Substitutions in a minibinder against LptC

The target is LptC, a periplasmic protein of the lipopolysaccharide export system, from an unclassified Bacteroidota bacterium.

Target sequence: MISFCFSCENEIEKVNFFSNEIVLPDQSATDIELLYSENAVVQLKLMAPVLEHYKDEEEPYILFPKGVHVYFFNSMKEIESELQANYAKYYESKKLWEARNDVRTLNENCDLLNTELLFWDEKKELIYSDKFVKITTAEEVLYGDGFESNQNFTKYQIKKLKGIVSLKDE

The site is an exposed β-strand and the surface beside it. The 79-residue binder pairs its own strand with it and lays its first helix alongside.

Starting binder: QERKPLYNRGLIILFNFKKGDKDNYYNILLIFLSLVYGDDDLAKEMVDLVKEKLKGKDDVSYEEQEEIQIEVMEEVDKQ

Here is the predicted structure of the unmutated complex.
């Protein structure tokens, strides 16, 4: 009874408060697996607990608010590299992927990249960051600011190398 | 002996039928197919075929969903 007296105005204020920080999706799905192929060859498999689509009239986008795990395949249908992040966003008009929050990539040589922000530009076939990156190989740890790579993380460069730590003892 | 038909650009989206809303899934599939093929009419035709093949089913494994979507691609490729 008493909660009804406080009801509409307080609930409206709560909704307005949250709506300033949360945009509701037009579509959503759970436990998504996406398989994309070109020339009849699977190029990637994306797995996500949650997918949300926002059809905003000027800048439509897709969110993966609970993260993604992506497998990239070579022409022999073997996993060539992987990417994980706790958050991802796909900008439909730009064909640009953005990964954030504990971003990890692993290539076929077991080189592990760690960063907090990574972009994948589909048109340029370029993966890049302007943030701090750490790359762990079998023999060393490299770290610095800025990163560029091809899609399978086999040819990469740290833009401003800040340090190298050897993992091998003699 | 018999090869599976090849499709030049293919997209398959699998979802959990037990937890998901089919209408949301079909709309998401439509959006992605439109992005991949750049042809809204084609994407709608493909989604309509997927809907028809899934009609009346409540619990469809990822494997069956994948098979259905491959069938749709093959049917569209014949056109």
């Amino acid at each position: 009874m008493i909660s009804f007296c406080f009801s509409c105005e307080n609930e409206i204020e709560k909704v307005n408060f949250f709506s300033n920080e949360i945009v509701l999706p037009d579509q959503s799905a759970t436990d998504i697996e996406l398989l994309y192929s070109e020339n009849a060859v699977v190029q990637l498999k994306l797995m996500a607990p949650v997918l949300e689509h926002y059809k905003d009239e000027e800048e439509p986008y897709i969110l993966f608010p609970k993260g993604v795990h992506v497998y990239f395949f070579n022409s022999m249908k073997e996993i060539e590299s992987e990417l994980q992040a706790n958050y991802a966003k796909y900008y439909e008009s730009k064909k640009l992927w953005e990964a954030r929050n504990d971003v990890r990539t692993l290539n076929e040589n077991c080189d592990l990249l760690n960063t907090e922000l990574l972009f994948w530009d589909e048109k340029k076939e370029l993966i890049y960051s302007d943030k701090f990156v750490k790359i762990t190989t079998a023999e060393e740890v490299l770290y610095g600011d800025g990163f560029e790579s091809n899609q399978n993380f086999t040819k990469y460069q740290i833009k401003k190398l800040k340090g190298i730590v050897s993992l091998k003892d003699e | 002996q018999e090869r599976k038909p090849l499709y030049n650009r293919g997209l398959i989206i699998l979802f959990n039928f037990k937890k998901g809303d089919k209408d949301n899934y079909y709309n998401i599939l439509l959006i992605f197919l439109s992005l991949v093929y750049g042809d809204d009419d084609l994407a709608k035709e493909m989604v309509d075929l997927v809907k028809e093949k899934l009609k009346g089913k409540d619990d469809v494994s990822y494997e069956e969903q994948e098979e259905i979507q491959i069938e749709v691609m093959e049917e569209v490729d014949k056109q």

All structures and binding outcomes here are computed, not measured. Each variant is built on and compared with the reference, the best design so far.

1. Binder Asn8 hydrogen-bonds backbone to backbone with target Asn39, and Phe32 packs against target Leu34, Leu51 and Ile62. Does Asn8→His + Phe32→His leave affinity intact? No, predicted affinity drops. The binder shifts, His32 meets target Tyr36 instead, and several bonds between the strands disappear. A polar ring may suit the hydrophobic patch poorly, though either substitution could be responsible.

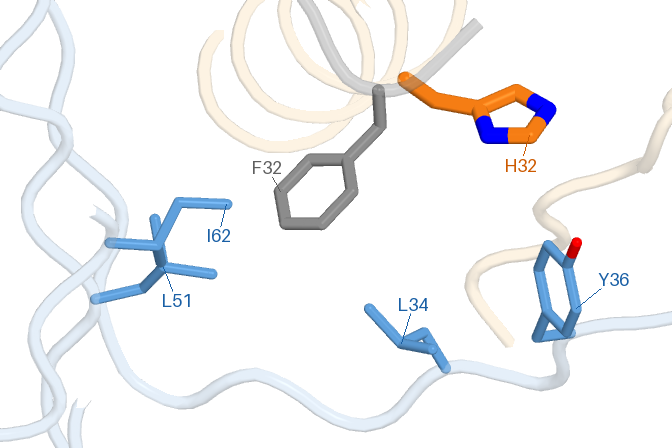
Phe32→His with target Leu34, Tyr36, Leu51 and Ile62, the old side chain in gray, the new in orange and target residues in blue. Each close-up shows one of several predicted models, with close polar atoms joined by dashes; the discussion ignores those that don't recur across predictions.

2. Binder Leu14 pairs with the backbone of target Glu33 and rests against that residue. Does Leu14→Glu weaken the interaction? Yes, the modelled interaction is weaker. Glu14 forms a salt bridge with target Lys45 but loses the backbone pairing and lies near Glu33, where like charges probably repel.

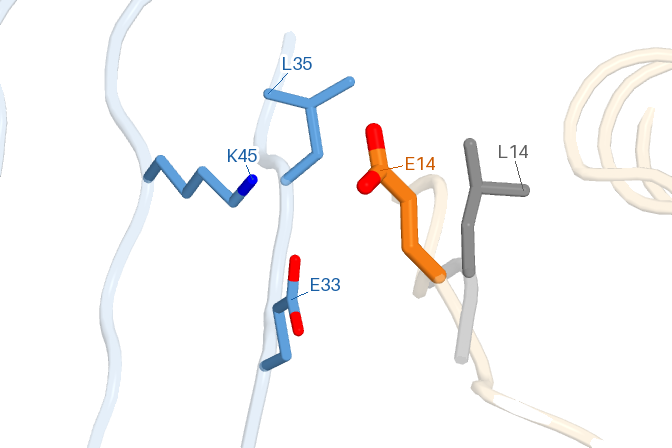
Leu14→Glu with target Glu33, Leu35 and Lys45.

3. Binder Tyr62, in the third helix, hydrogen-bonds to the backbone of target Asp31 and leans on Glu33. With Tyr62→Lys, is binding tightened or loosened? Tightened, by the prediction, and this becomes the reference. Lys62 makes no consistent contact in this model, so contacts do not explain the gain, though a positive charge may suit the acidic surroundings.

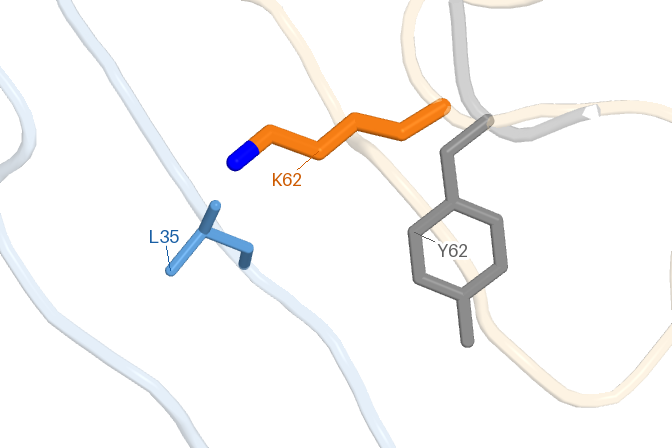
Tyr62→Lys with target Leu35.

4. Binder Arg9 grazes target residues 37 to 39, Ile13 pairs with the target Leu35 backbone, and Ile31 touches target Gln27, Leu51 and His53. Is Arg9→Lys + Ile13→Val + Ile31→Met a gain-of-affinity combination? Yes, computed affinity improves, and all three carry forward. Lys9 rests on target Tyr36, Val13 on Leu34, and Met31 on His53 and Ile62. Better packing is plausible, but no single substitution can be credited.

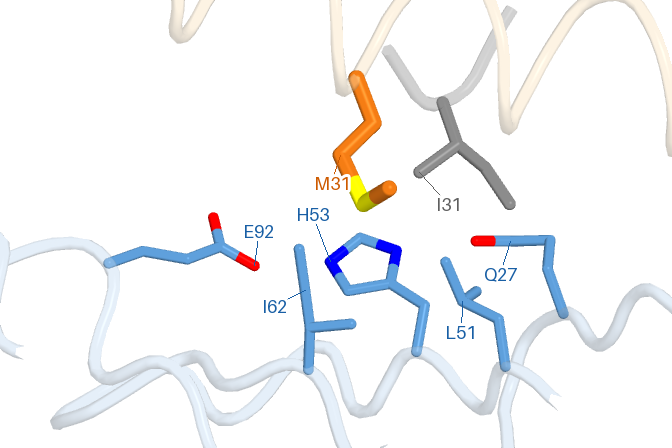
Ile31→Met with target Gln27, Leu51, His53, Ile62 and Glu92.

5. Binder Gly10 pairs with the backbone of target Ser37. What does Gly10→Lys do to complex formation? It is predicted to have little effect, so the reference stays. Lys10 keeps the same bond and adds nothing, suggesting that the backbone does the work here.

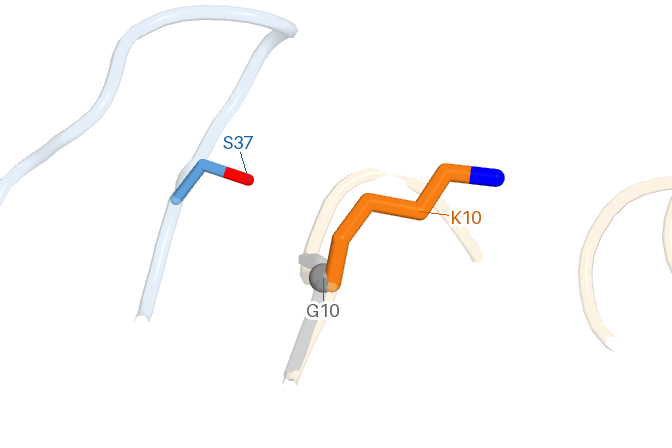
Gly10→Lys with target Ser37.

6. Binder Lys9 touches target Tyr36, and Met31 touches target His53 and Ile62. Binder Lys62 by now contacts target Asp31 and forms a salt bridge with Glu33. Does Lys9→Tyr + Met31→Asp + Lys62→Met leave affinity intact? No, predicted affinity falls sharply. Tyr9 moves to target Glu38, and Met62 cannot keep the salt bridge. The binder's new Asp31 bonds with target His53 and Lys55 but abandons Ile62. Lost hydrophobic packing and lost positive charge could both contribute.

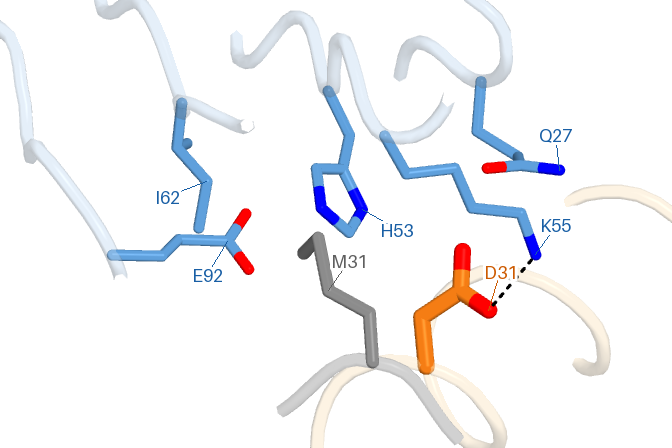
Met31→Asp with target Gln27, His53, Lys55, Ile62 and Glu92.

7. Binder Phe15 lies against target Ala29 and Ile32, and binder Leu35 against target Tyr90 and Glu92. Does Phe15→Met + Leu35→Asp weaken the interaction? No, the modelled interaction tightens, giving a new reference. Met15 keeps the same partners, while Asp35 hydrogen-bonds to target Tyr90 and forms a salt bridge with Lys95. These polar bonds are a likely reason, although neither substitution is tested alone.

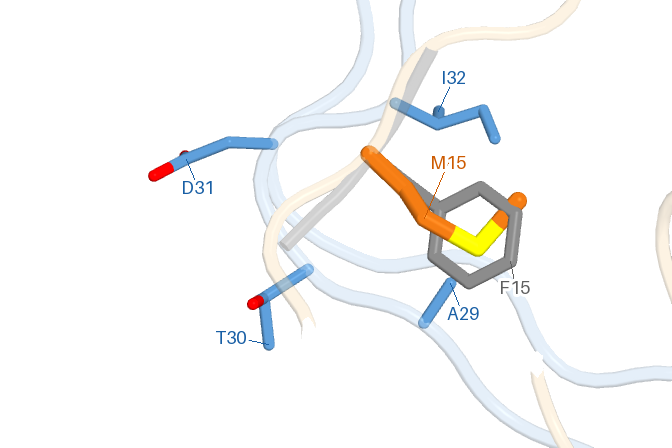
Phe15→Met with target Ala29, Thr30, Asp31 and Ile32.

8. Binder Leu14 still pairs with and rests on target Glu33. With Leu14→Lys, is binding tightened or loosened? Seemingly neither, in the prediction, and leucine stays. Lys14 keeps both contacts and adds a salt bridge to Glu33, while binder Ile12 loses its packing on target Leu35. The position appears to tolerate positive charge better than negative, without profiting from it.

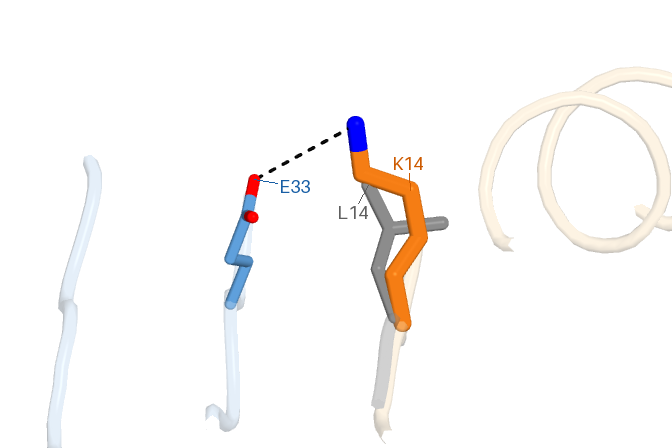
Leu14→Lys with target Glu33.

9. Binder Val76, in the third helix, has no lasting contact with the target. Is Val76→Ile a gain-of-affinity substitution? No, computed affinity is essentially unchanged, and the reference stands. Ile76 also stays clear of the target, so its extra carbon presumably has nothing to contribute.

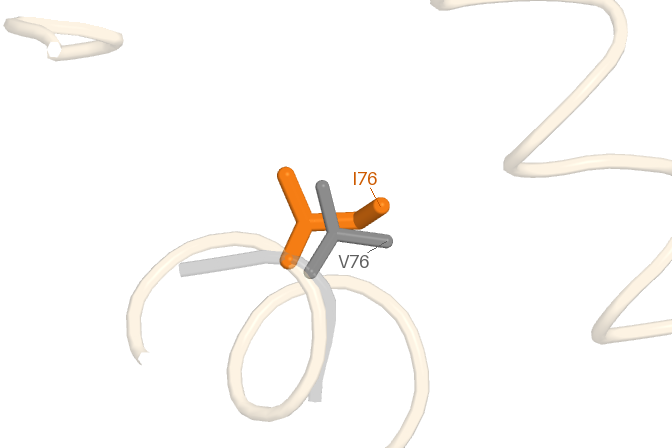
Val76→Ile, with no target residue near enough to draw.

10. Binder Asn8 bonds to the target Asn39 backbone, and Val36 touches target Tyr36. How does Asn8→Glu + Val36→Tyr affect complex formation? It is predicted to be about as favourable, and neither substitution is kept. Glu8 extends its backbone bonding to target Glu38 and Ala40. The new tyrosine meets target Tyr36, which binder Lys9 no longer touches, so gains and losses may cancel.

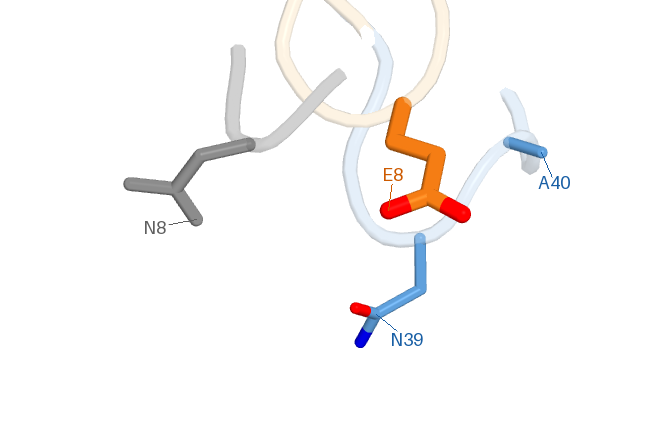
Asn8→Glu with target Asn39 and Ala40.

11. Binder Asn8 has its backbone bond to target Asn39, and Asn27 rests on target Gln27. Does Asn8→Glu + Asn27→Glu leave affinity intact? Yes, predicted affinity holds level, and the reference stays. Both contacts survive, and Glu27 adds a salt bridge to target Lys55, apparently to little effect.

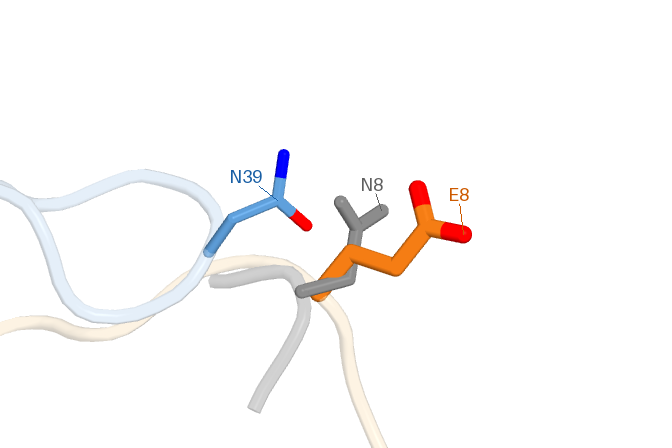
Asn8→Glu with target Asn39.

12. The reference still has Asn27 against target Gln27. Does Asn27→Glu alone weaken the interaction? No, the modelled interaction is essentially unaffected, and asparagine is retained. The bridge to target Lys55 forms again, while binder Asp35 lies near the like-charged target Glu122. An exposed salt bridge may barely repay the cost of shedding water.

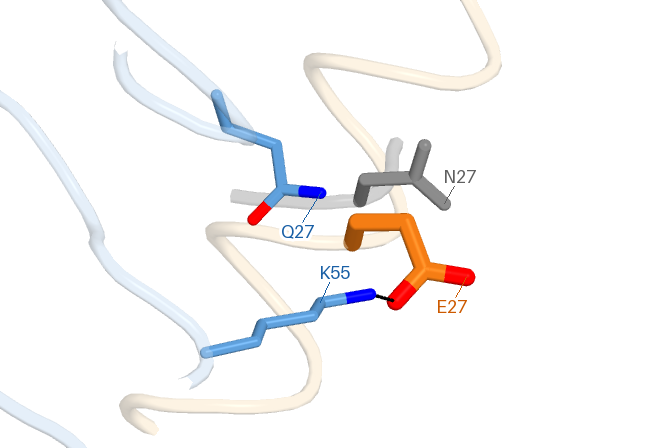
Asn27→Glu with target Gln27 and Lys55.

13. Binder Phe32 sits against target Leu34, Leu51 and Ile62. With Phe32→Tyr, is binding tightened or loosened? Loosened, the prediction says. Tyr32 keeps all three partners, so lost packing does not explain it. Its hydroxyl finds no hydrogen-bond partner on the target and is probably costly to bury.

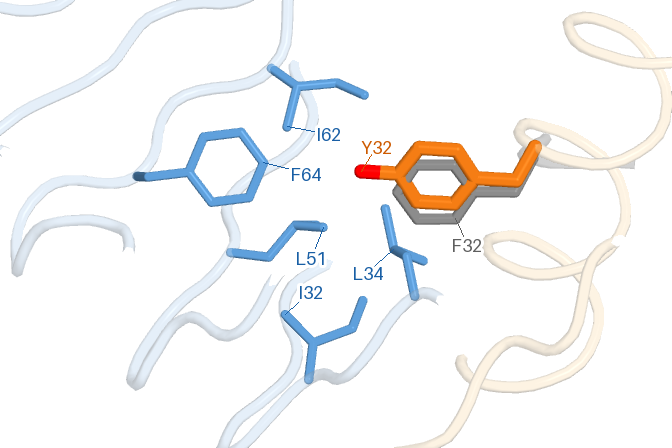
Phe32→Tyr with target Ile32, Leu34, Leu51, Ile62 and Phe64.

14. Binder Glu2 makes no regular target contact, Phe32 covers the hydrophobic patch, and Val36 touches target Tyr36. Is Glu2→His + Phe32→Leu + Val36→Tyr a gain-of-affinity combination? No, computed affinity is about the same, and the reference remains. His2 stays unengaged, the new tyrosine meets target Tyr36, and Leu32 only brushes the patch. Leucine may be tolerated because it is nonpolar, though compensation is possible, as binder Leu11 now reaches target Leu34.

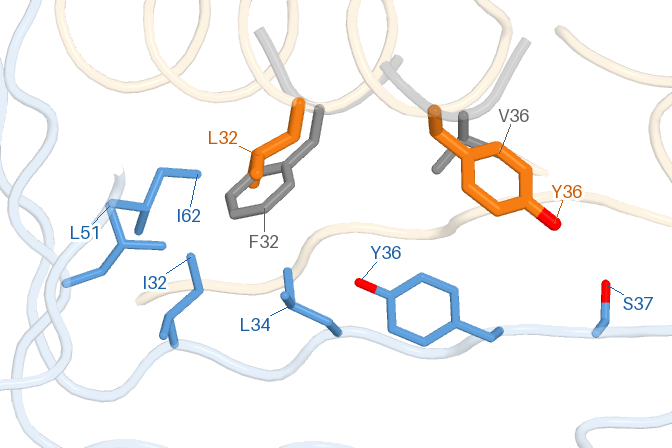
Phe32→Leu + Val36→Tyr with target Ile32, Leu34, Tyr36, Ser37, Leu51 and Ile62.

15. Binder Phe32 again starts against target Leu34, Leu51 and Ile62. What does Phe32→Asn do to complex formation? It is predicted to be disfavoured. Asn32 makes only glancing contact with Leu34 and Ile62. Since leucine's similarly light contact is tolerated, the amide's polarity probably matters more than its size.

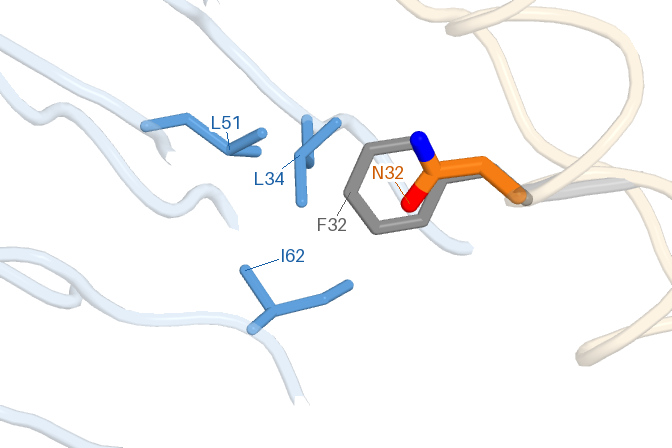
Phe32→Asn with target Leu34, Leu51 and Ile62.

The best design overall is variant 7, which carries Arg9→Lys + Ile13→Val + Phe15→Met + Ile31→Met + Leu35→Asp + Tyr62→Lys. It is predicted to bind far better than the starting design, with a confidently modelled interface.

Final binder: QERKPLYNKGLIVLMNFKKGDKDNYYNILLMFLSDVYGDDDLAKEMVDLVKEKLKGKDDVSKEEQEEIQIEVMEEVDKQ

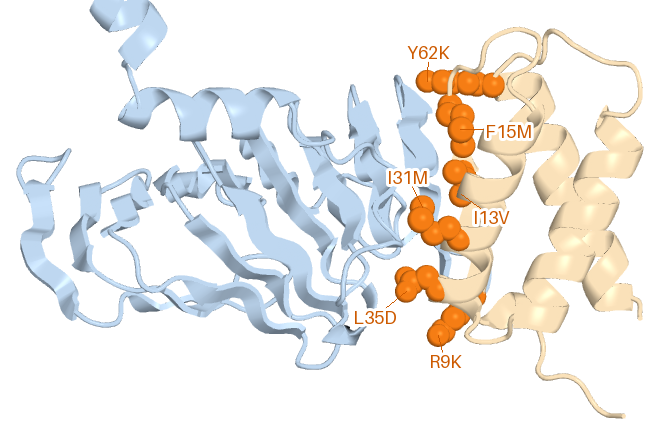
The final complex, with the target pale blue, the binder pale orange and the substituted side chains as orange spheres.

The predictions favour a binder whose residues 8 to 16 run along the target strand, with backbone bonds to Asn39, Ser37, Leu35, Glu33 and Thr30. Beside this pairing, they favour nonpolar side chains at binder positions 13, 15, 31 and especially 32, covering target Ala29, Ile32, Leu34, Leu51 and Ile62. Lysine suits binder position 62, near target Asp31 and Glu33. Aspartate appears to suit position 35, facing target Tyr90 and Lys95, although it arrives together with Met15.

The same predictions argue against polar groups at binder position 32, an acid at 14 and, less certainly, an acid at 31. Extra salt bridges from positions 14 and 27 bring no computed gain, so a charged pair is not automatically an improvement.